Interviewer: Our minibinder covers a surface of short helical stretches and adjoining loops on the bromodomain of Snf21, a chromatin-remodeling subunit from Schizosaccharomyces pombe.

The target is: EHRSLLRRVCLEIYKAVNELEDDNGRPLNKLFLELPSKKLYPDYYMIIKSPIALDAIRKHINGTFYKTLEAMKSDLMTMFNNARTYNEEGSFVYEDANKMQTAMETKIEEL

The 72-residue starting binder is: MTYRERIFRAARDYVENTDDEEALEIVAESLEALAAGTEPEGYSLAQAMKSLSPEQVRELIEANRARRAELR

Computed backbone of the complex, before any changes:
């Protein structure tokens, strides 16, 4: 049905982001899989107003949370923007967010 | 705006406006450790807060104390 198709398309895009590696085989997703610990990174939660990570996005895809592709894309964009807000330009995490966004955009164009 | 200025403004806005007293207490411990040049036991300061100047850290400590007093 339409919901099953939406889930499959969202999952394809999610996988393109979640499985991305650099040229040396380093996975880019490690610091994006889960939100940081509030005890270890309390300043993250002062700075980032809408925290979201890949684990929550995957649960949303598997459930009925996303009614459109645009809703899932918006959560991914929030995640990328959070990384670029918290981390300094030029850092690995900042630049990984840029590469992951490009992978998302490229995959959306293929579909 | 510089990264330091962006982080300071975001942190200040949070401290002045949040109602989460428990979060404020955790943040206060981290700010005090940063001001003293130490790592808080059981916590790890994130890279963002380490960019702040000593004056900015003191301002956040004072704002945190004031906000916690407001919430009592």
């Amino acid at each position: 049905e339409h919901r099953s198709l939406l889930r499959r398309v969202c999952l394809e895009i999610y996988k393109a982001v979640n499985e991305l590696e650099d040229d040396n085989g380093r996975p880019l997703n490690k610091l994006f899989l889960e939100l940081p610990s509030k005890k270890l990174y309390p300043d993250y939660y002062m700075i980032i107003k809408s925290p979201i990570a890949l684990d929550a996005i995957r649960k949303h895809i598997n459930g009925t949370f996303y009614k459109t592709l645009e809703a899932m894309k918006s959560d991914l964009m929030t995640m990328f923007n959070n990384a670029r807000t918290y981390n300094e330009e030029g850092s690995f995490v900042y630049e990984d967010a840029n590469k992951m966004q490009t992978a998302m955009e490229t995959k959306i164009e293929e579909l | 705006m510089t990264y330091r200025e962006r982080i300071f403004r975001a942190a200040r806005d949070y401290v002045e406006n949040t109602d989460d007293e428990e979060a404020l207490e955790i943040v206060a411990e981290s700010l005090e450790a940063l001001a003293a040049g130490t790592e808080p036991e059981g916590y790890s300061l994130a890279q963002a807060m380490k960019s702040l100047s000593p004056e900015q850290v003191r301002e956040l400590i004072e704002a945190n104390r004031a906000r916690r007093a407001e919430l009592r």

What does that surface offer?

Designer: One stretch of the target, from Lys39 to Lys49, presents nonpolar Pro42, Met46 and Ile47 alongside acidic Asp43. Another, from Arg84 to Glu89, includes Thr85 and Tyr86. The structures and binding outcomes we discuss are all computational estimates, and none has been measured.

Interviewer: Call the best design at any point the incumbent. What happens on changing the binder's alanine 10 to glycine?

Designer: Ala10, in the first helix, rests against the target's Ile47. By the model, the mutant is about as likely to bind, so the incumbent stays. Gly10 only grazes target Met46 and Lys49, and the alanine's methyl group probably contributes little.

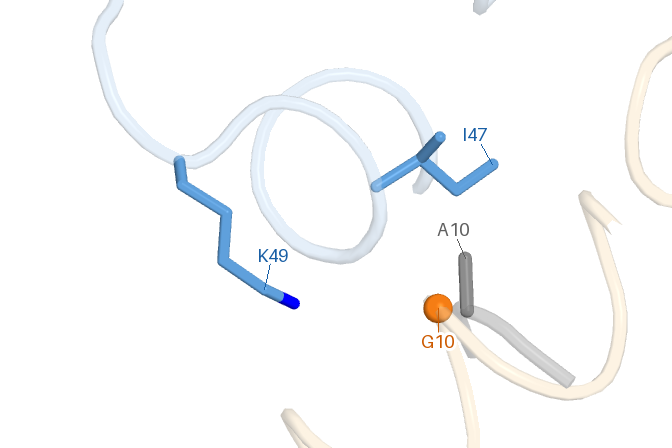
Alanine 10 to glycine near target Ile47 and Lys49, with the old side chain gray, the new orange and the target's residues blue. Each close-up shows one of several predicted models, with close polar atoms joined by dashes; the description keeps to bonds found in a majority of the models.

Interviewer: What about isoleucine 7 to asparagine with alanine 48 to threonine?

Designer: Ile7, in the first helix, also meets target Ile47, while the binder's loop residue Ala48 lies against target Tyr86. This mutant is predicted to be far less likely to bind. It has no reliable placement on the target. A polar amide may suit Ile47 poorly, or threonine may crowd Tyr86, but the two effects can't be separated.

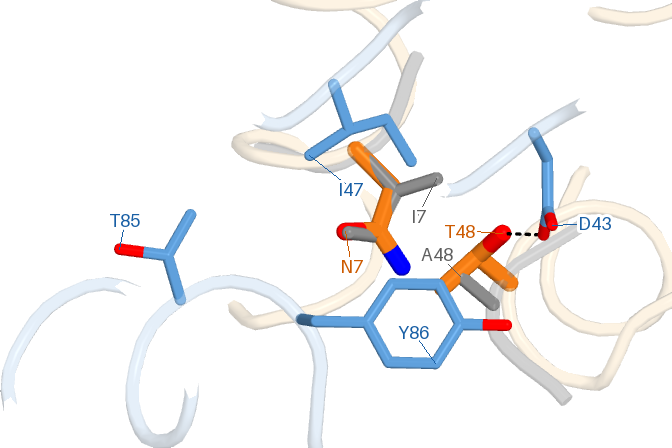
Isoleucine 7 to asparagine and alanine 48 to threonine, with target Asp43, Ile47, Thr85 and Tyr86.

Interviewer: And serine 44 to proline?

Designer: Ser44 sits in a binder loop, just brushing target Tyr41. Proline makes binding far less likely, by the model, and leaves the complex uncertain. Its ring restricts the backbone and removes an amide hydrogen, so it may disturb the loop's shape.

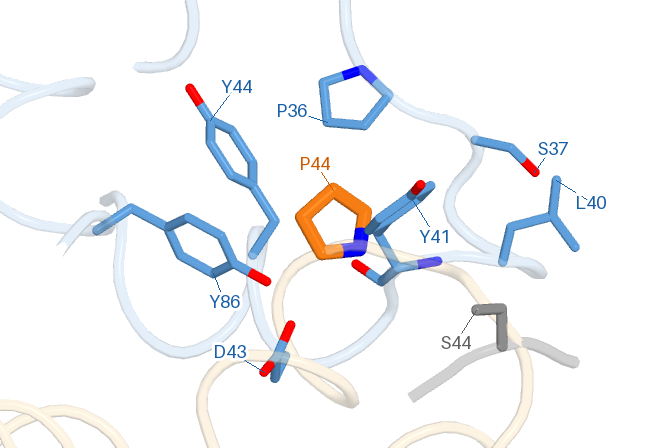
Serine 44 to proline, overlaid on the earlier pose, with target Pro36, Ser37, Leu40, Tyr41, Asp43, Tyr44 and Tyr86.

Interviewer: How does aspartate 13 to tyrosine fare?

Designer: Asp13, in the first helix, forms a salt bridge with target Lys49. The model finds the mutant much less likely to bind and cannot place it with confidence. A neutral ring cannot replace that charge pairing, which plausibly explains the loss.

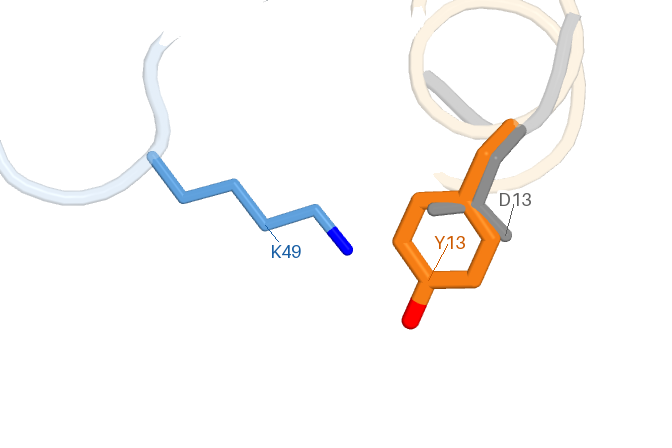
Aspartate 13 to tyrosine, overlaid on the earlier pose, with target Lys49.

Interviewer: Take serine 30 to leucine together with glutamate 39 to arginine.

Designer: Ser30, in the second helix, skims target Pro42, and the binder's loop residue Glu39 has no lasting contact. This mutant is more likely to bind, by the model, and becomes the incumbent. Leu30 only brushes target Pro42 and Asp43, and Arg39 finds no steady partner, but the backbones of binder Gln47 and Ala48 gain hydrogen bonds to Asp43. The benefit may come indirectly through that loop, and neither mutation can take the credit alone.

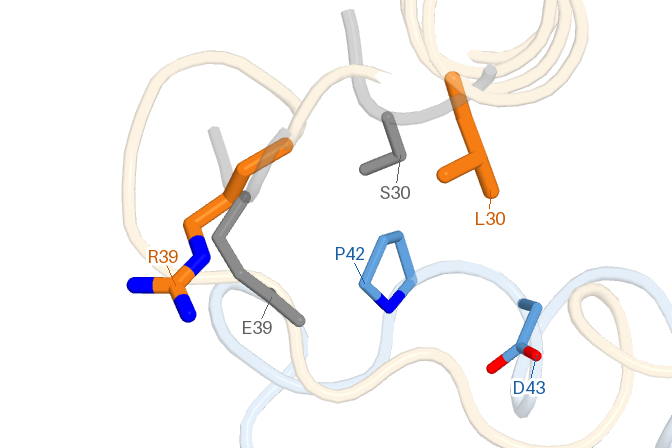
Serine 30 to leucine and glutamate 39 to arginine, with target Pro42 and Asp43.

Interviewer: What does tyrosine 14 to aspartate do?

Designer: Tyr14, in the first helix, lies against target Met46. Binding becomes far less likely in the prediction, with no dependable arrangement of the chains. Methionine packs well against aromatic rings, and a short, charged side chain is probably a poor substitute.

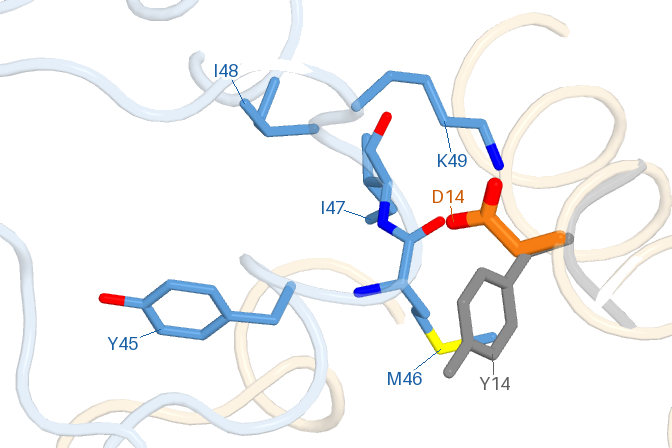
Tyrosine 14 to aspartate, overlaid on the earlier pose, with target Tyr45, Met46, Ile47, Ile48 and Lys49.

Interviewer: And arginine 6 to lysine?

Designer: From the first helix, Arg6 hydrogen-bonds to the target backbone at Arg84 and Thr85, leans on Thr85 and forms a salt bridge with Glu89. By the model, the lysine mutant is far less likely to bind. Its position is unresolved. Lysine keeps the charge, so the site seems to need arginine's reach and its broad, hydrogen-bonding guanidinium group.

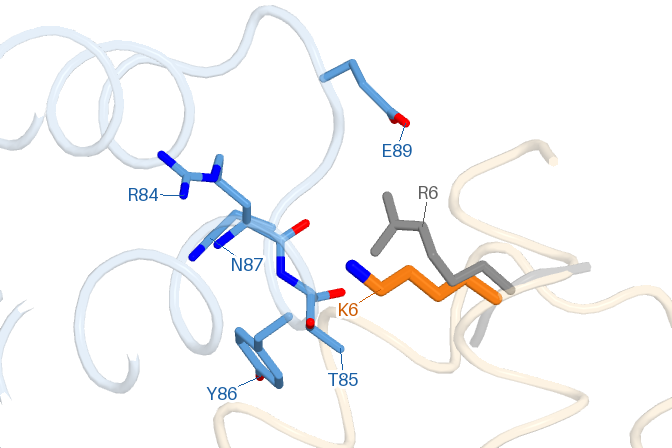
Arginine 6 to lysine, overlaid on the earlier pose, with target Arg84, Thr85, Tyr86, Asn87 and Glu89.

Interviewer: What about alanine 10 to leucine?

Designer: Ala10 still rests on target Ile47. Leucine makes binding more likely, by the model, and is carried forward. Leu10 keeps that contact, while the backbones of binder Ala46 and Ala48 gain hydrogen bonds to target Tyr86, and binder Gln47 loses its bond to target Asp43. Since glycine and alanine perform alike, it may take a larger nonpolar side chain to cover Ile47 usefully.

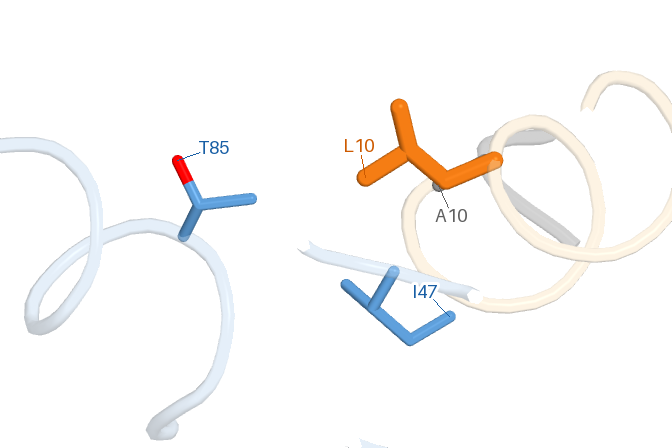
Alanine 10 to leucine, with target Ile47 and Thr85.

Interviewer: Suppose we pair isoleucine 7 to valine with tyrosine 43 to phenylalanine.

Designer: Ile7 touches target Ile47, and the binder's loop residue Tyr43 lies on target Leu40 and Tyr41. The model rates this mutant far less likely to bind, and no trustworthy complex emerges. One mutation trims a carbon and the other a hydroxyl; either loss, or both, could be responsible.

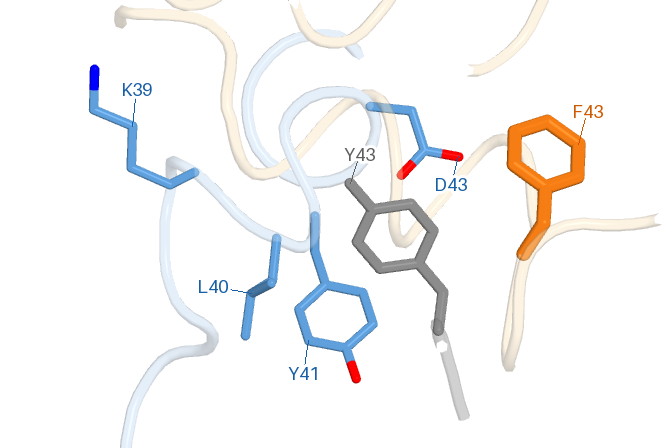
Tyrosine 43 to phenylalanine, overlaid on the earlier pose, with target Lys39, Leu40, Tyr41 and Asp43.

Interviewer: How about leucine 45 to serine?

Designer: Leu45, in the binder's loop, presses against target Leu31 and Tyr41. The mutant comes out more likely to bind in the model and is the new incumbent. Ser45 only grazes target Leu40, Tyr41 and Pro42, while binder Tyr43 now settles on Pro42. A smaller, polar residue may let the loop seat itself better.

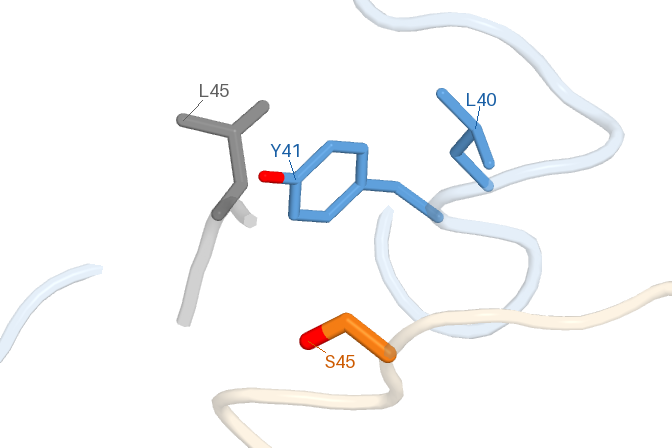
Leucine 45 to serine, with the old binder overlaid on the new pose, near target Leu40 and Tyr41.

Interviewer: And glutamine 47 to serine?

Designer: Gln47, in the same loop, lies against target Tyr41. With serine, predicted binding is far less likely, and the binder's placement is doubtful. Serine may be too short to reach that ring or support the loop.

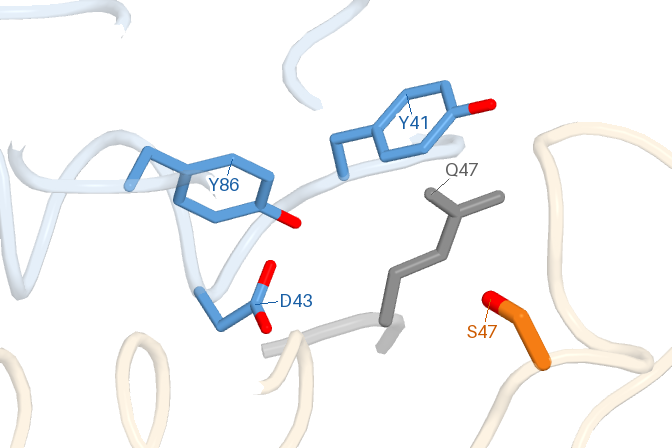
Glutamine 47 to serine, overlaid on the earlier pose, with target Tyr41, Asp43 and Tyr86.

Interviewer: What comes of serine 45 to asparagine?

Designer: Ser45 lightly touches target Leu40, Tyr41 and Pro42. The modelled likelihood of binding hardly moves, so serine stays. Asn45 makes fuller contact with Tyr41, but binder Ala48 loses its backbone hydrogen bond to target Tyr86, and the two changes may cancel.

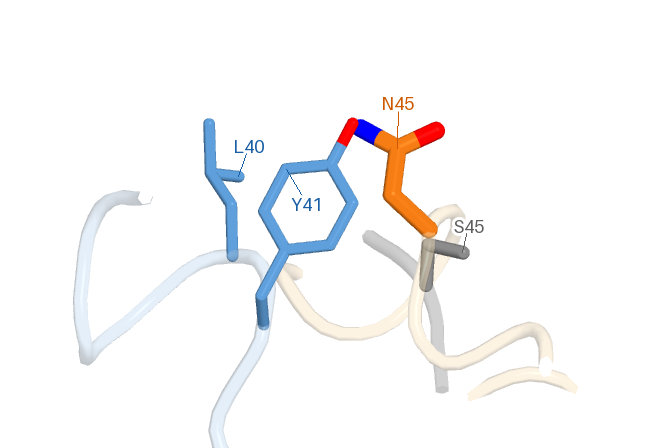
Serine 45 to asparagine, with target Leu40 and Tyr41.

Interviewer: And valine 27 to leucine?

Designer: Val27, in the second helix, meets target Met46. By the model, this mutant is more likely to bind, and it takes over as incumbent. Leu27 stays on Met46, binder Ile26 joins it, and binder Met49 shifts from Met46 to target Ile47. The longer side chain seems to improve how these nonpolar residues fit together.

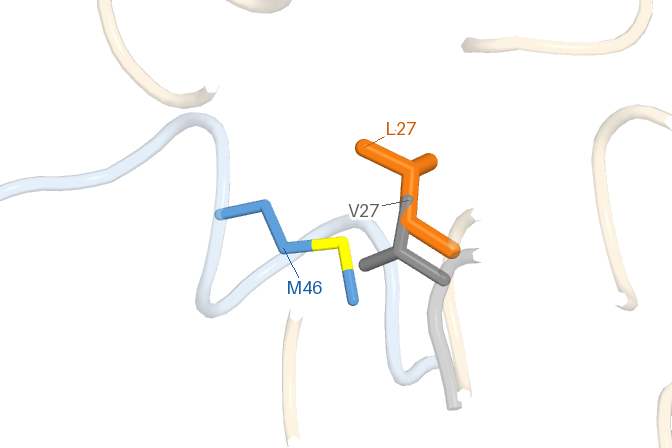
Valine 27 to leucine, with target Met46.

Interviewer: What about aspartate 19 to alanine?

Designer: Asp19 sits in a binder loop without any persistent target contact. Binding is predicted to be about equally likely, and the incumbent stands. Ala19 is similarly unengaged, and although binder Met49 regains contact with target Met46, that brings no evident benefit.

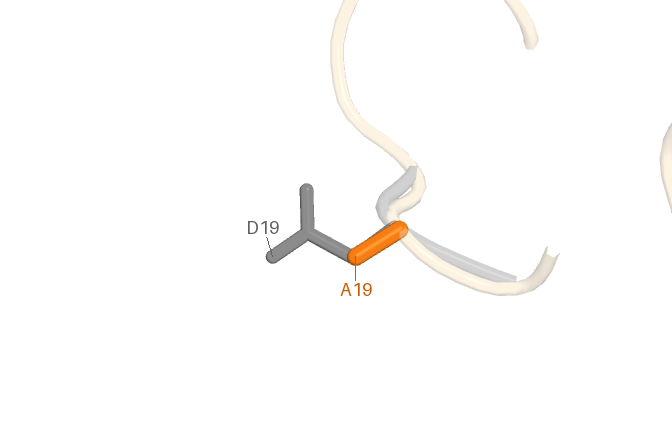
Aspartate 19 to alanine, with no target residue near enough to draw.

Interviewer: And glutamate 70 to alanine?

Designer: Glu70, in the third helix, has no steady partner on the target either. The mutant is far less likely to bind, by the model. Ala70 makes no lasting contact, and binder Met49 loses its hold on target Ile47. Those contacts don't adequately explain so large a drop.

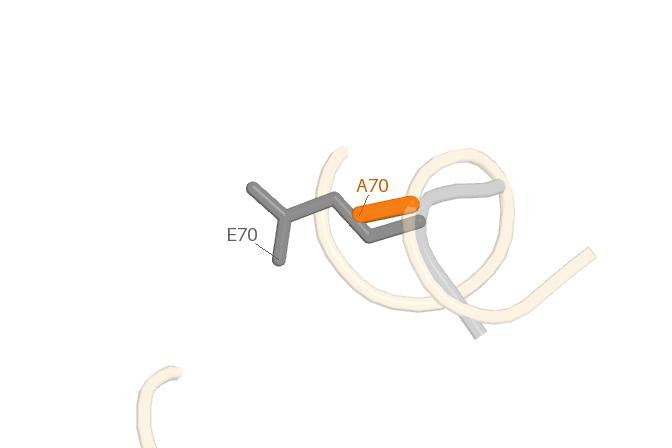
Glutamate 70 to alanine, with no target residue close enough to show.

Interviewer: How does isoleucine 26 to phenylalanine fare with serine 45 to tyrosine?

Designer: Ile26, in the second helix, spans target Pro42 and Met46, while Ser45 brushes target Tyr41. The model makes this mutant less likely to bind. Phe26 keeps only Pro42, Tyr45 lies against Tyr41, and binder Tyr43 comes off Pro42. Either added ring might upset the neighboring packing.

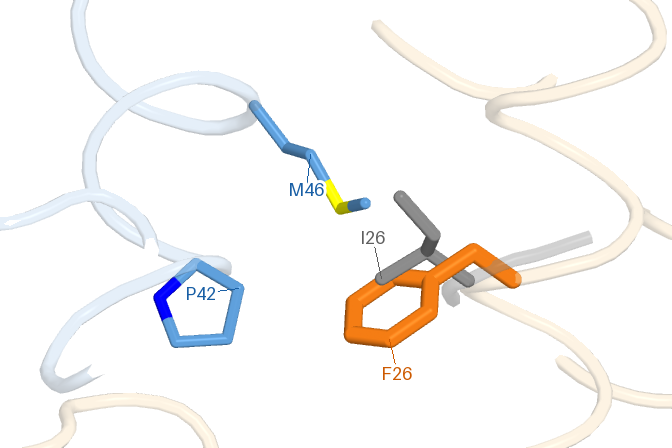
Isoleucine 26 to phenylalanine, with target Pro42 and Met46.

Interviewer: What about isoleucine 7 to leucine with tyrosine 43 to proline?

Designer: Ile7 rests on target Ile47, and Tyr43 on target Pro42. Together the mutations leave binding far less likely in the model. Leu7 merely skims target Ile47, Thr85 and Tyr86, and Pro43 has no stable contact. Weakened packing at both sites is the likely cause, though their shares are unknown.

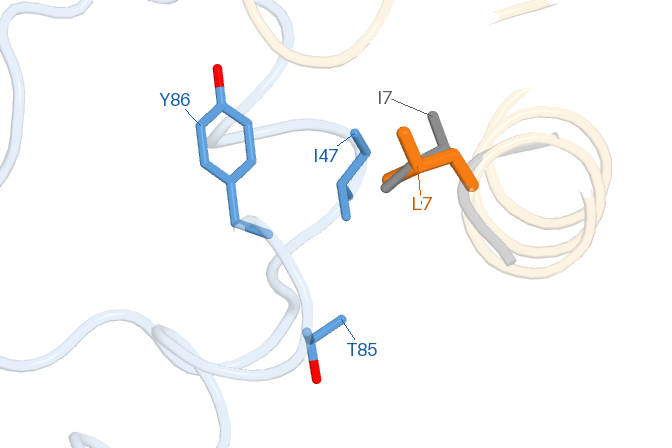
Isoleucine 7 to leucine, with target Ile47, Thr85 and Tyr86.

Interviewer: And proline 40 to glutamate?

Designer: Pro40 is a binder loop residue with no regular target contact. By the model, the mutant is much less likely to bind, and it has no convincing placement. Proline's rigidity may help position the following loop residues, which do meet the target.

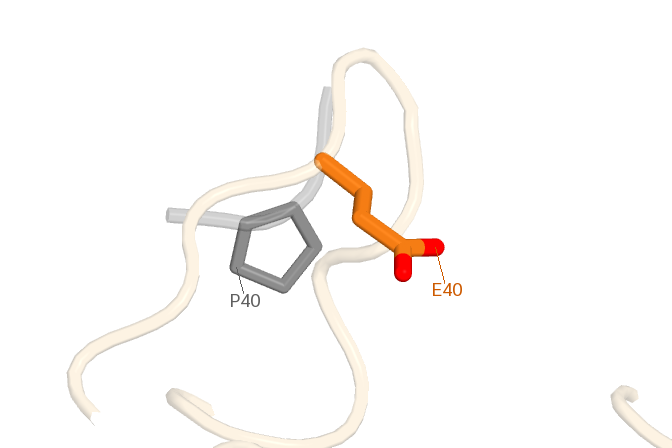
Proline 40 to glutamate, overlaid on the earlier pose, with no target residue near enough to draw.

Interviewer: Which design comes out best overall?

Designer: The one carrying alanine 10 to leucine, valine 27 to leucine, serine 30 to leucine, glutamate 39 to arginine and leucine 45 to serine. By the model, it is far more likely to bind than the starting design, and its interface is confidently predicted.

Its sequence is: MTYRERIFRLARDYVENTDDEEALEILAELLEALAAGTRPEGYSSAQAMKSLSPEQVRELIEANRARRAELR

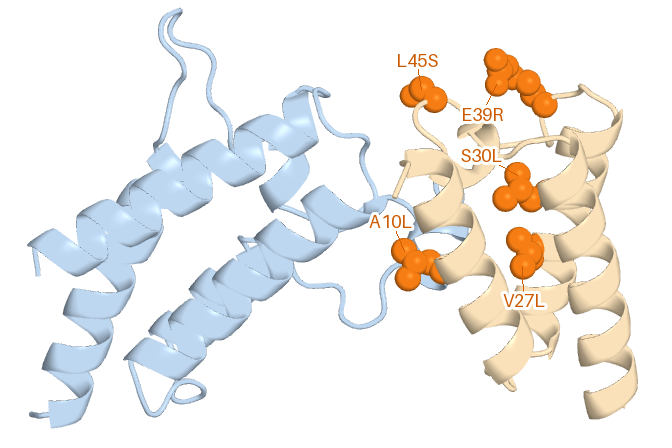
The whole final complex, with the target pale blue, the binder pale orange and side chains that differ from the start as orange spheres.

Interviewer: So what does this target want from a binder?

Designer: The predictions favor well-fitted nonpolar cover for the target's Pro42, Met46 and Ile47. Binder Ile7, Leu10 and Met49 cover Ile47; Tyr14, Ile26 and Leu27 surround Met46; and Ile26 and Tyr43 meet Pro42. Leucine is preferred over the smaller residues tried at binder positions 10 and 27.

Around that patch they favor specific polar partners: binder Asp13 for target Lys49, and binder Arg6 for target Glu89 and the nearby backbone. The binder's Tyr3, never varied, hydrogen-bonds to the backbone of target Tyr86. The backbones of binder Ala48 and Met49 bond to target Asp43, with Ala48 also reaching Tyr86. That binder loop does best with Pro40 and Gln47 retained and a small polar residue at 45.

The predictions disfavor lysine at binder position 6, tyrosine at 13, aspartate at 14 and proline at 44. Replacements at 7, 26, 43 and 48 also fare poorly, though only paired mutations speak to those. Finally, as Pro40 and Glu70 suggest, a binder residue without a target contact isn't necessarily free to change.